# Mutating an antibody Fv against a cyclic-phosphate processing Receiver domain-containing protein

The target, a cyclic-phosphate processing Receiver domain-containing protein: MIDLWLDDERDPEDPRVQELFNADAGMVWVKTVDAAMARLRQGNVGFISLDHDLGTTATGYDLACWIEQRAFHNELPRLAWRVHSANTVGASAIRRAMENADRYWIDHERNASEPESSL

The starting Fv, with heavy (HC) and light (LC) chains each numbered sequentially: VH: QVQLVQSGAEVKKPGSSVKVSCKASGYTSRNNNISWVRQAPGQGLEYLGIILINLGETNYNEKFKGRVTITADKSTSTAYMELSSLRSEDTAVYYCARNIRKGYRSADVFSVWGQGTMVTVSS VL: DVVMTQSPLSLPVTLGQPASISCRSSQSSELIKLLSVVYWFQQRPGQSPRRLIYENSNRASGVPDRFSGSGSGTDFTLKISRVEAEDVGVYYCMQSFGRTRTFGQGTKLEIK

Co-folded model of the target and the binder:
Amino acid sequence: MIDLWLDDERDPEDPRVQELFNADAGMVWVKTVDAAMARLRQGNVGFISLDHDLGTTATGYDLACWIEQRAFHNELPRLAWRVHSANTVGASAIRRAMENADRYWIDHERNASEPESSL
Amino acid sequence: QVQLVQSGAEVKKPGSSVKVSCKASGYTSRNNNISWVRQAPGQGLEYLGIILINLGETNYNEKFKGRVTITADKSTSTAYMELSSLRSEDTAVYYCARNIRKGYRSADVFSVWGQGTMVTVSS
Amino acid sequence: DVVMTQSPLSLPVTLGQPASISCRSSQSSELIKLLSVVYWFQQRPGQSPRRLIYENSNRASGVPDRFSGSGSGTDFTLKISRVEAEDVGVYYCMQSFGRTRTFGQGTKLEIK
């Protein structure tokens, strides 16, 4: 399982980024929504830390919405998450989407782990 | 093991409603999503919507302009799709299906399907 | 509204030969193209549909390795390396974006 750092500017191997934003040198740095989605679709991501502003039209919020919808449809495995954005409006929007994803994942995980044989 | 068993064929008049059931055989609340897809005779598949049974949360294809209602009864492991204001073009086989996930890499979209329910709308 | 256009609509193939089915999305938004994925389904005569490929290129469990999917953006392809008699049926692509799901019109595969 790998940990993703979604940020277009701040390197998770930089000690300053680790101190100020709680990055970790073992995180895989992805700079775009496309790169993050490619990693997420491989199914080996256990954690993501999201920035909102990525220097492109696509934002961390767009990725969070994509994650939410795939969690709703039971199409993406659960991962842990955090937000490390200075954009407070964007950070709040990401949290709302990811909290919905958590709700859907918890519901699916509870159901997936139960035996089917009781009938 | 897990199967989706649907209610029998129906013949309806234009303007009426139909309610198709989908019961999970071998299911408890553990696989709690049901989607509905239809197929008109000689035509392709069309997505109608989904329900998360335990949460009661739904999402619908907007093409049906509020004519479709998807519900569930968790105590009987049964989902229902109701289509109102029926027209002759609503004649189709209606399928239920669901996504099953086993392990973290497997995203099996529409991995289990019901047998289908023929709904005929004729004067 | 997104339209998924399959080509060809009818595909007669000699047993043991390869087959290729294409699917094109009418989506013009670069963001939605980035966020969208495609699935492939097989429907054998008289049966319910069966999943083949999820998320553009991943073969579903129990699907023979002669099936493969490829593509991104607006253009997607299902390939069968060697067609067998059991492969007769109709093949559908489906684009998924958010809560929106749109099927192609289908491609009927037949043995010559």
């Amino acid at each position: 399982m790998i940990d993703l750092w979604l940020d277009d500017e701040r390197d998770p191997e930089d000690p300053r980024v680790q101190e100020l934003f709680n990055a970790d040198a073992g995180m895989v740095w992805v700079k775009t929504v496309d790169a993050a989605m490619a990693r997420l679709r491989q199914g080996n991501v256990g954690f993501i830390s999201l920035d909102h502003d990525l220097g492109t039209t696509a934002t961390g919020y767009d990725l969070a919405c994509w994650i939410e919808q795939r969690a709703f449809h039971n199409e993406l495995p659960r991962l842990a998450w955090r937000v490390h954005s200075a954009n407070t409006v964007g950070a709040s929007a990401i949290r709302r989407a990811m909290e919905n994803a958590d709700r859907y994942w918890i519901d699916h995980e509870r159901n997936a782990s139960e035996p089917e044989s009781s009938l | 093991q897990v199967q989706l068993v649907q209610s029998g064929a129906e013949v309806k008049k234009p303007g009426s409603s139909v309610k198709v059931s989908c019961k999970a055989s071998g299911y408890t609340s553990r696989n709690n999503n049901i989607s509905w897809v239809r197929q008109a005779p000689g035509q392709g598949l069309e997505y109608l919507g989904i329900i998360l049974i335990n949460l009661g949360e739904t999402n619908y294809n907007e093409k049906f302009k509020g004519r479709v209602t998807i519900t569930a009864d968790k105590s009987t492991s049964t989902a229902y799709m109701e289509l109102s204001s029926l027209r002759s073009e609503d004649t189709a086989v209606y399928y239920c299906a669901r996504n099953i996930r086993k392990g973290y890499r497997s995203a099996d979209v529409f991995s289990v399907w019901g047998q289908g329910t023929m709904v005929t709308v004729s004067s | 509204d997104v339209v998924m256009t399959q080509s060809p609509l009818s595909l007669p193939v000699t047993l043991g030969q390869p087959a290729s089915i294409s699917c094109r999305s009418s989506q013009s938004s670069e963001l939605i193209k980035l966020l969208s994925v495609v699935y492939w389904f097989q429907q054998r005569p008289g049966q319910s549909p069966r999943r083949l490929i999820y998320e553009n290129s991943n073969r579903a469990s129990g699907v023979p390795d002669r099936f493969s999917g490829s593509g991104s953006g607006t253009d997607f392809t299902l390939k069968i390396s060697r067609v067998e008699a059991e492969d007769v049926g109709v093949y559908y692509c489906m684009q998924s974006f958010g809560r929106t799901r749109t099927f192609g019109q289908g491609t009927k595969l037949e043995i010559k």

All structures, and all judgments of whether a mutation strengthened, weakened or preserved binding, were computed rather than measured.

## 1. Valine in place of HC Glu57

With valine here, the binder was predicted to hold the target less firmly. This CDR-H2 glutamate had formed a salt bridge with target Arg103, hydrogen-bonded to target Tyr104 and rested against target Phe72. Valine could supply neither polar interaction, a likely cause, although the mutant could not be placed reliably.

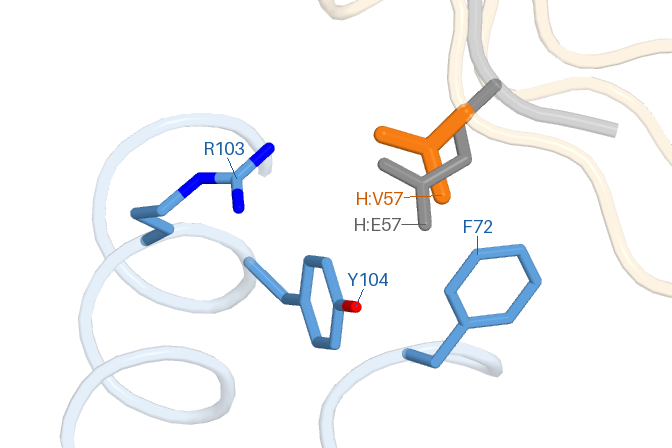
Valine (orange) in place of HC Glu57 (gray), with target Phe72, Arg103 and Tyr104 in blue. These views use one predicted model apiece and draw its polar contacts as dashes; the discussion ignores those that don't recur across predictions.

## 2. Glycine in place of LC Phe97

Once glycine was introduced, the modelled grip was looser than the starting design's. The CDR-L3 phenylalanine had made no persistent target contact, and the mutant's position was uncertain, so contacts did not explain the loss. The ring may have supported the loop's shape.

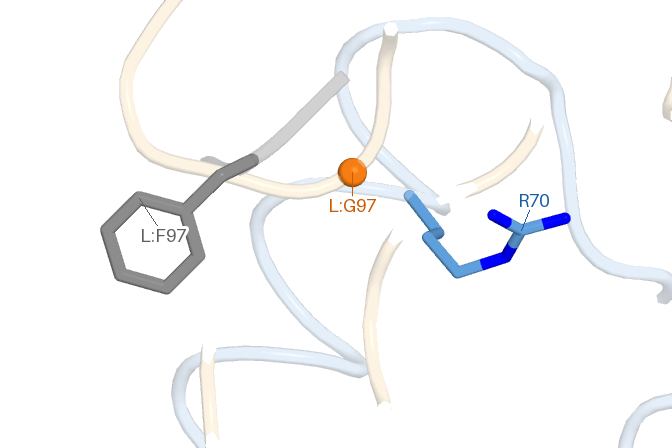
Glycine in place of LC Phe97, with target Arg70.

## 3. Phenylalanine in place of LC Leu34

The phenylalanine variant was a worse predicted binder than the starting design. The CDR-L1 leucine had lain against Val33 and Asp34 on a target helix. A larger, rigid ring may have fitted poorly there, but no dependable complex emerged to show it.

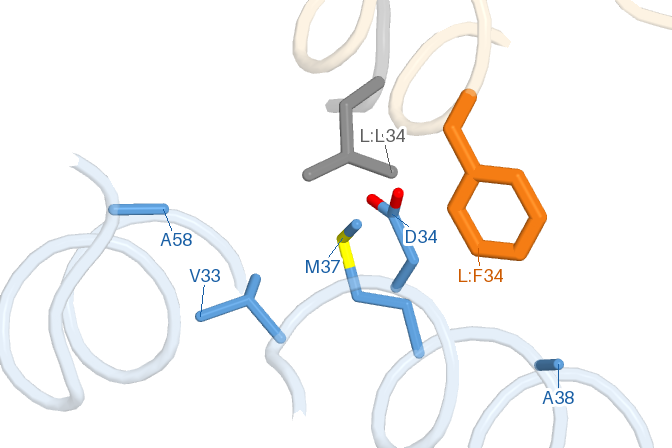
Phenylalanine in place of LC Leu34, with target Val33, Asp34, Met37, Ala38 and Ala58.

## 4. Leucine in place of HC Glu57

This variant was computed to bind less strongly than the starting design, and its placement was unresolved. Leucine came closer to glutamate's length than valine had, but still offered target Arg103 and Tyr104 no polar partner, suggesting that reach alone was insufficient.

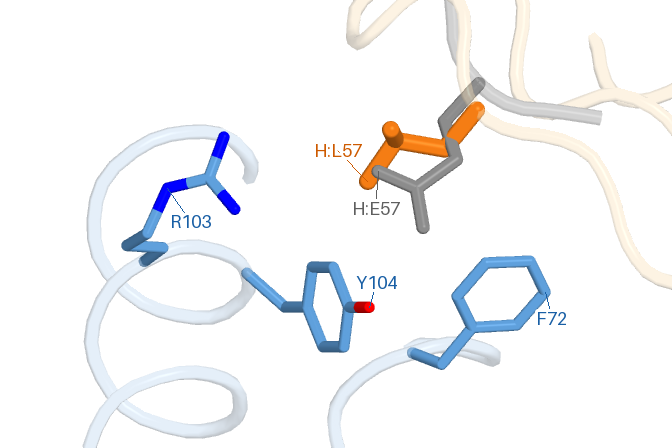
Leucine in place of HC Glu57, with target Phe72, Arg103 and Tyr104.

## 5. Histidine in place of HC Ser29

Histidine brought essentially no change in predicted binding and was not kept. The CDR-H1 serine had lacked a lasting target contact, and histidine only grazed target Asn111. HC Asn31 gained a hydrogen bond to target Asn74, without evident benefit.

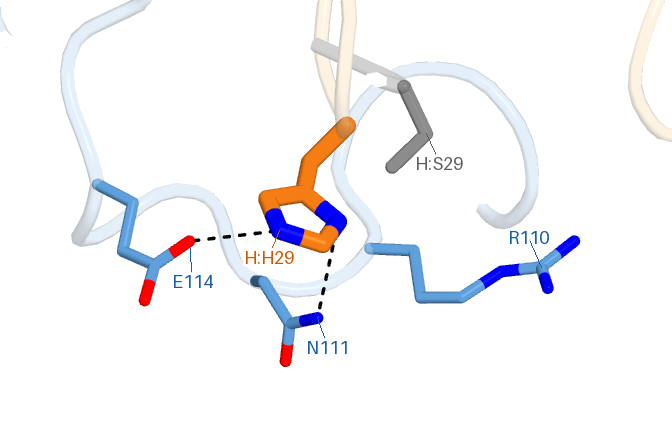
Histidine in place of HC Ser29, with target Arg110, Asn111 and Glu114 and the old binder overlaid on the new pose.

## 6. Glutamate in place of LC Leu34

With glutamate, predicted affinity fell below the starting design's. No trustworthy arrangement was found, but the mutation replaced a hydrophobic neighbour of target Val33 with an acid that target Asp34 could repel.

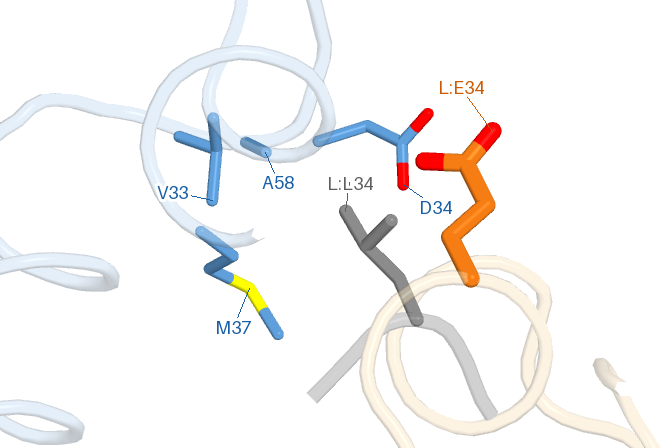
Glutamate in place of LC Leu34, overlaid on the earlier pose, with target Val33, Asp34, Met37 and Ala58.

## 7. Asparagine in place of HC Leu52

With asparagine, the binder was predicted to hold the target more firmly, and it became the best design so far. Leucine had leaned on target Phe72 and Tyr104, whereas the new CDR-H2 amide hydrogen-bonded to target Asp107, a natural acceptor.

Other contacts shifted too. HC Asn33 gained a hydrogen bond to the backbone of target Phe72, which HC Glu57 no longer packed against. HC Tyr104 moved its packing from target Pro77 to Glu109, and LC Tyr39 replaced HC Ala107 against target Glu75. The gain may have reflected this resettling as well as the new amide's bond.

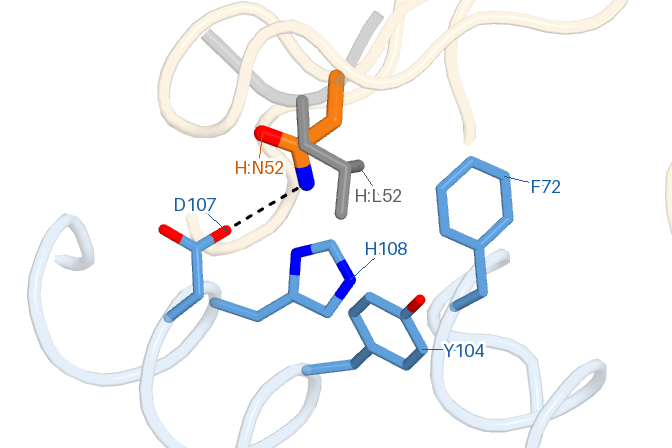
Asparagine in place of HC Leu52, with target Phe72, Tyr104, Asp107 and His108.

## 8. Aspartate in place of LC Val37

Once aspartate was added, the modelled grip was tighter than that of the best design so far, and the mutation was carried forward. Valine had only brushed target Arg41 and Trp66. Aspartate formed salt bridges with target Arg41 and Arg70 and a hydrogen bond with target Trp66. Giving this basic patch a carboxylate apparently outweighed a lost hydrogen bond between LC Arg101 and target His73.

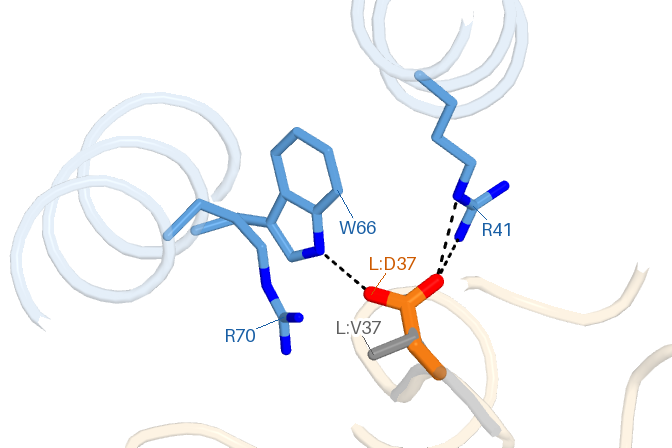
Aspartate in place of LC Val37, with target Arg41, Trp66 and Arg70.

## 9. Aspartate in place of HC Asn31 and alanine in place of HC Tyr104

The double mutant was a better predicted binder than the best design so far, and both mutations were kept. HC Asp31 stayed against target Asn74 but lacked asparagine's hydrogen bond to the backbone of target His73. In CDR-H3, the tyrosine had merely skimmed target Gly43 and Pro77, while alanine sat against target Glu109 and made a backbone-to-backbone hydrogen bond with target Arg78.

HC Arg101 also gained a hydrogen bond to target Asn74, and HC Asn33 lost its packing against target Phe72. The smaller side chain may have let CDR-H3 approach more closely, but neither mutation was tested alone, so neither could be credited.

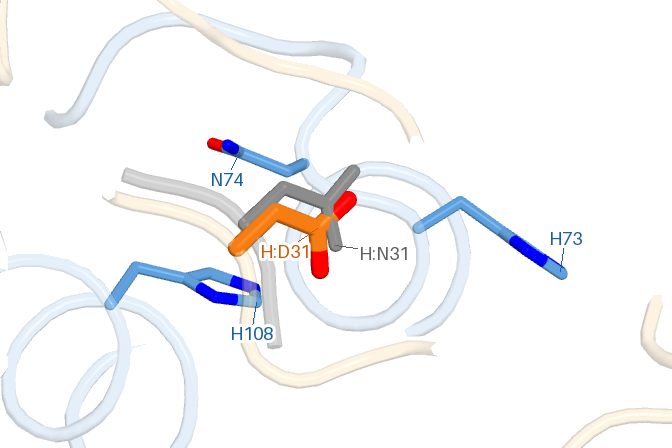
Aspartate in place of HC Asn31, with target His73, Asn74 and His108.

## 10. Glutamine in place of HC Glu57

This variant was computed to bind far less strongly than the best design so far. Glutamine preserved both the hydrogen bond and the packing with target Tyr104, but lost the salt bridge to target Arg103. LC Arg101 also moved away from the like-charged target Arg70, hardly an obvious penalty. Alongside valine and leucine, this near match in shape pointed to negative charge as the important property.

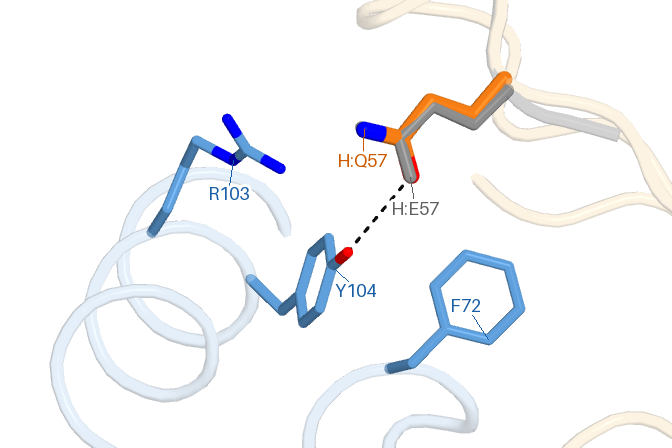
Glutamine in place of HC Glu57, with target Phe72, Arg103 and Tyr104.

## 11. Valine in place of LC Asp37

Restoring valine was a large predicted step back from the best design so far. Valine still touched target Trp66, but the hydrogen bond to it and the salt bridges to target Arg41 and Arg70 disappeared. LC Leu34 and LC Leu35 also lost contact with target Met37, suggesting that the aspartate helped seat the surrounding loop.

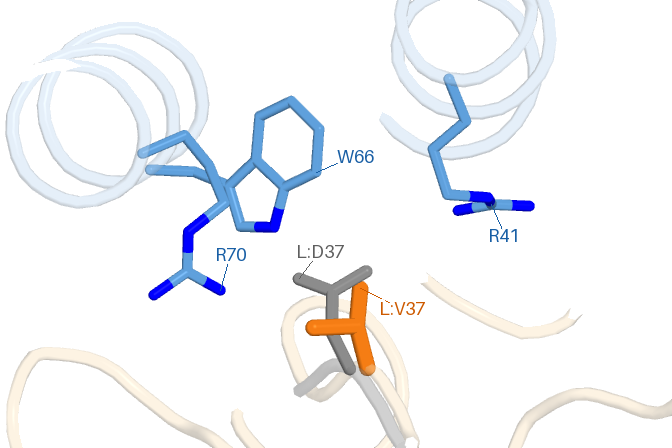
Valine in place of LC Asp37, with target Arg41, Trp66 and Arg70.

## 12. Aspartate in place of LC Leu34

Predicted affinity decreased with aspartate, relative to the best design so far. Leucine's packing against target Val33, Asp34 and Met37 gave way to a like-charge encounter with target Asp34. Since glutamate and phenylalanine had also fared worse, the site seemed to prefer a medium-sized aliphatic side chain.

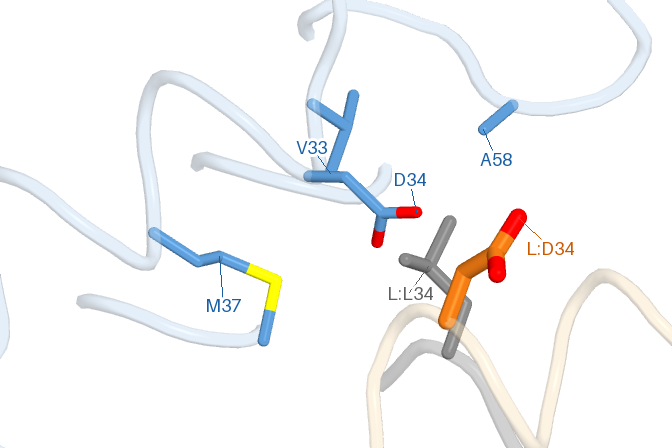
Aspartate in place of LC Leu34, with target Val33, Asp34, Met37 and Ala58.

## 13. Glycine in place of HC Arg101

With glycine, the binder was predicted to hold the target less firmly than the best design so far. Arginine had stretched along the target loop from Asn74 to Pro77, hydrogen-bonding to its Asn74 side chain and the backbone of its Asn74 and Glu75. Glycine maintained no contact.

HC Asn99 also lost its hydrogen bond to target Glu75, HC Ala104 left target Glu109, and LC Leu34 left target Met37. New packing and hydrogen bonding between HC Tyr27 and target Asn111 evidently did not compensate.

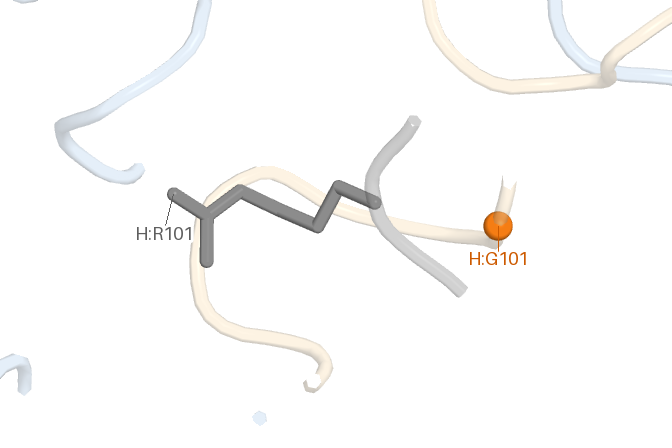
Glycine in place of HC Arg101, with the old binder overlaid on the new pose and no target residue near enough to draw.

## 14. Lysine in place of HC Arg105

Once lysine was substituted, the modelled grip was looser than that of the best design so far. Arginine had hydrogen-bonded to the backbone of target Arg78, whereas lysine only grazed target Gly43 and Pro77. Charge was conserved, so arginine's reach or hydrogen-bonding geometry probably mattered.

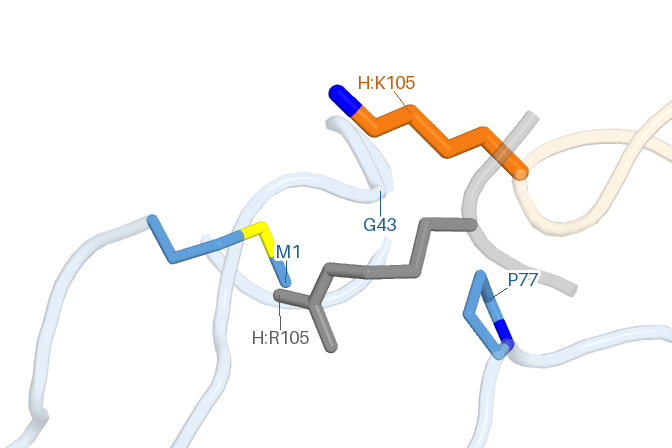
Lysine in place of HC Arg105, with target Met1, Gly43 and Pro77 and the old binder overlaid on the new pose.

## 15. Glutamine in place of LC Arg101

The glutamine variant was a far worse predicted binder than the best design so far. This CDR-L3 arginine had rested on target His73 and formed a salt bridge with target Glu75, despite lying near the positive target Arg70. Those contacts presumably outweighed the repulsion, though the mutant complex was too uncertain to inspect.

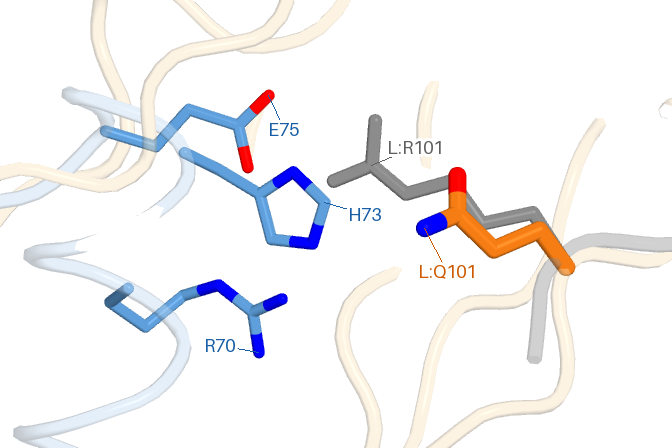
Glutamine in place of LC Arg101, overlaid on the earlier pose, with target Arg70, His73 and Glu75.

## 16. Serine in place of HC Asp31

This variant was computed to bind about as strongly as the best design so far and was not adopted. Aspartate had packed against target Asn74, while serine only brushed target Asn74 and His108. HC Asn33 and HC Asn99 gained hydrogen bonds to target His73 and Asn74 respectively, HC Asn52 met target Phe72, and LC Leu31 left target Asp62. The charge at HC position 31 thus appeared dispensable.

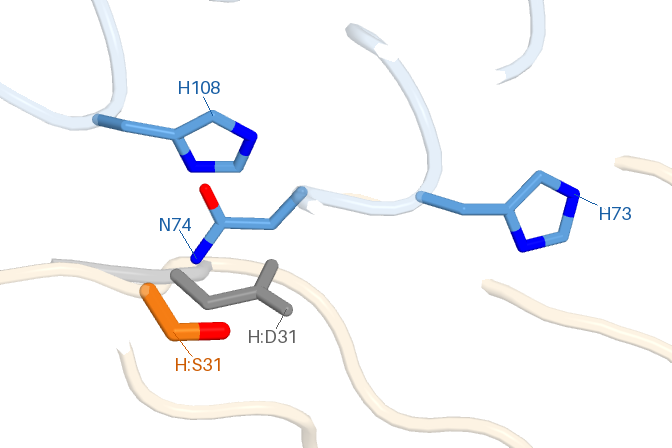
Serine in place of HC Asp31, with target His73, Asn74 and His108.

## The resulting design and what the target wanted

Design 9 was the best overall, carrying HC Asp31, HC Asn52, HC Ala104 and LC Asp37. It was predicted to bind far better than the starting design, with an interface modelled at moderate confidence.

Its sequence: VH: QVQLVQSGAEVKKPGSSVKVSCKASGYTSRDNNISWVRQAPGQGLEYLGIININLGETNYNEKFKGRVTITADKSTSTAYMELSSLRSEDTAVYYCARNIRKGARSADVFSVWGQGTMVTVSS VL: DVVMTQSPLSLPVTLGQPASISCRSSQSSELIKLLSDVYWFQQRPGQSPRRLIYENSNRASGVPDRFSGSGSGTDFTLKISRVEAEDVGVYYCMQSFGRTRTFGQGTKLEIK

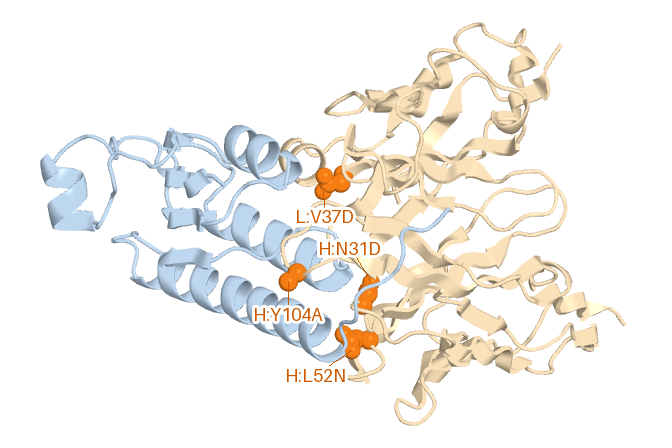
The whole final complex, with the target pale blue, the binder pale orange and side chains that differ from the start as orange spheres.

The predictions favored matched charges at three sites: HC Glu57 against target Arg103, LC Asp37 against target Arg41 and Arg70, and LC Arg101 against target Glu75. They also favored arginines at HC 101 and 105 to bond with the backbone of the target's Asn74–Arg78 loop, an amide at HC 52 facing target Asp107, and leucine at LC 34 against target Val33 and Met37. A small residue at HC 104 may have helped, while HC 29 and 31 tolerated the alternatives tried.

The predictions argued against neutralizing those salt bridges, putting an acid or a bulky ring at LC 34, using lysine at HC 105, or cutting HC Arg101 or LC Phe97 back to glycine, even though that phenylalanine had no steady hold on the target.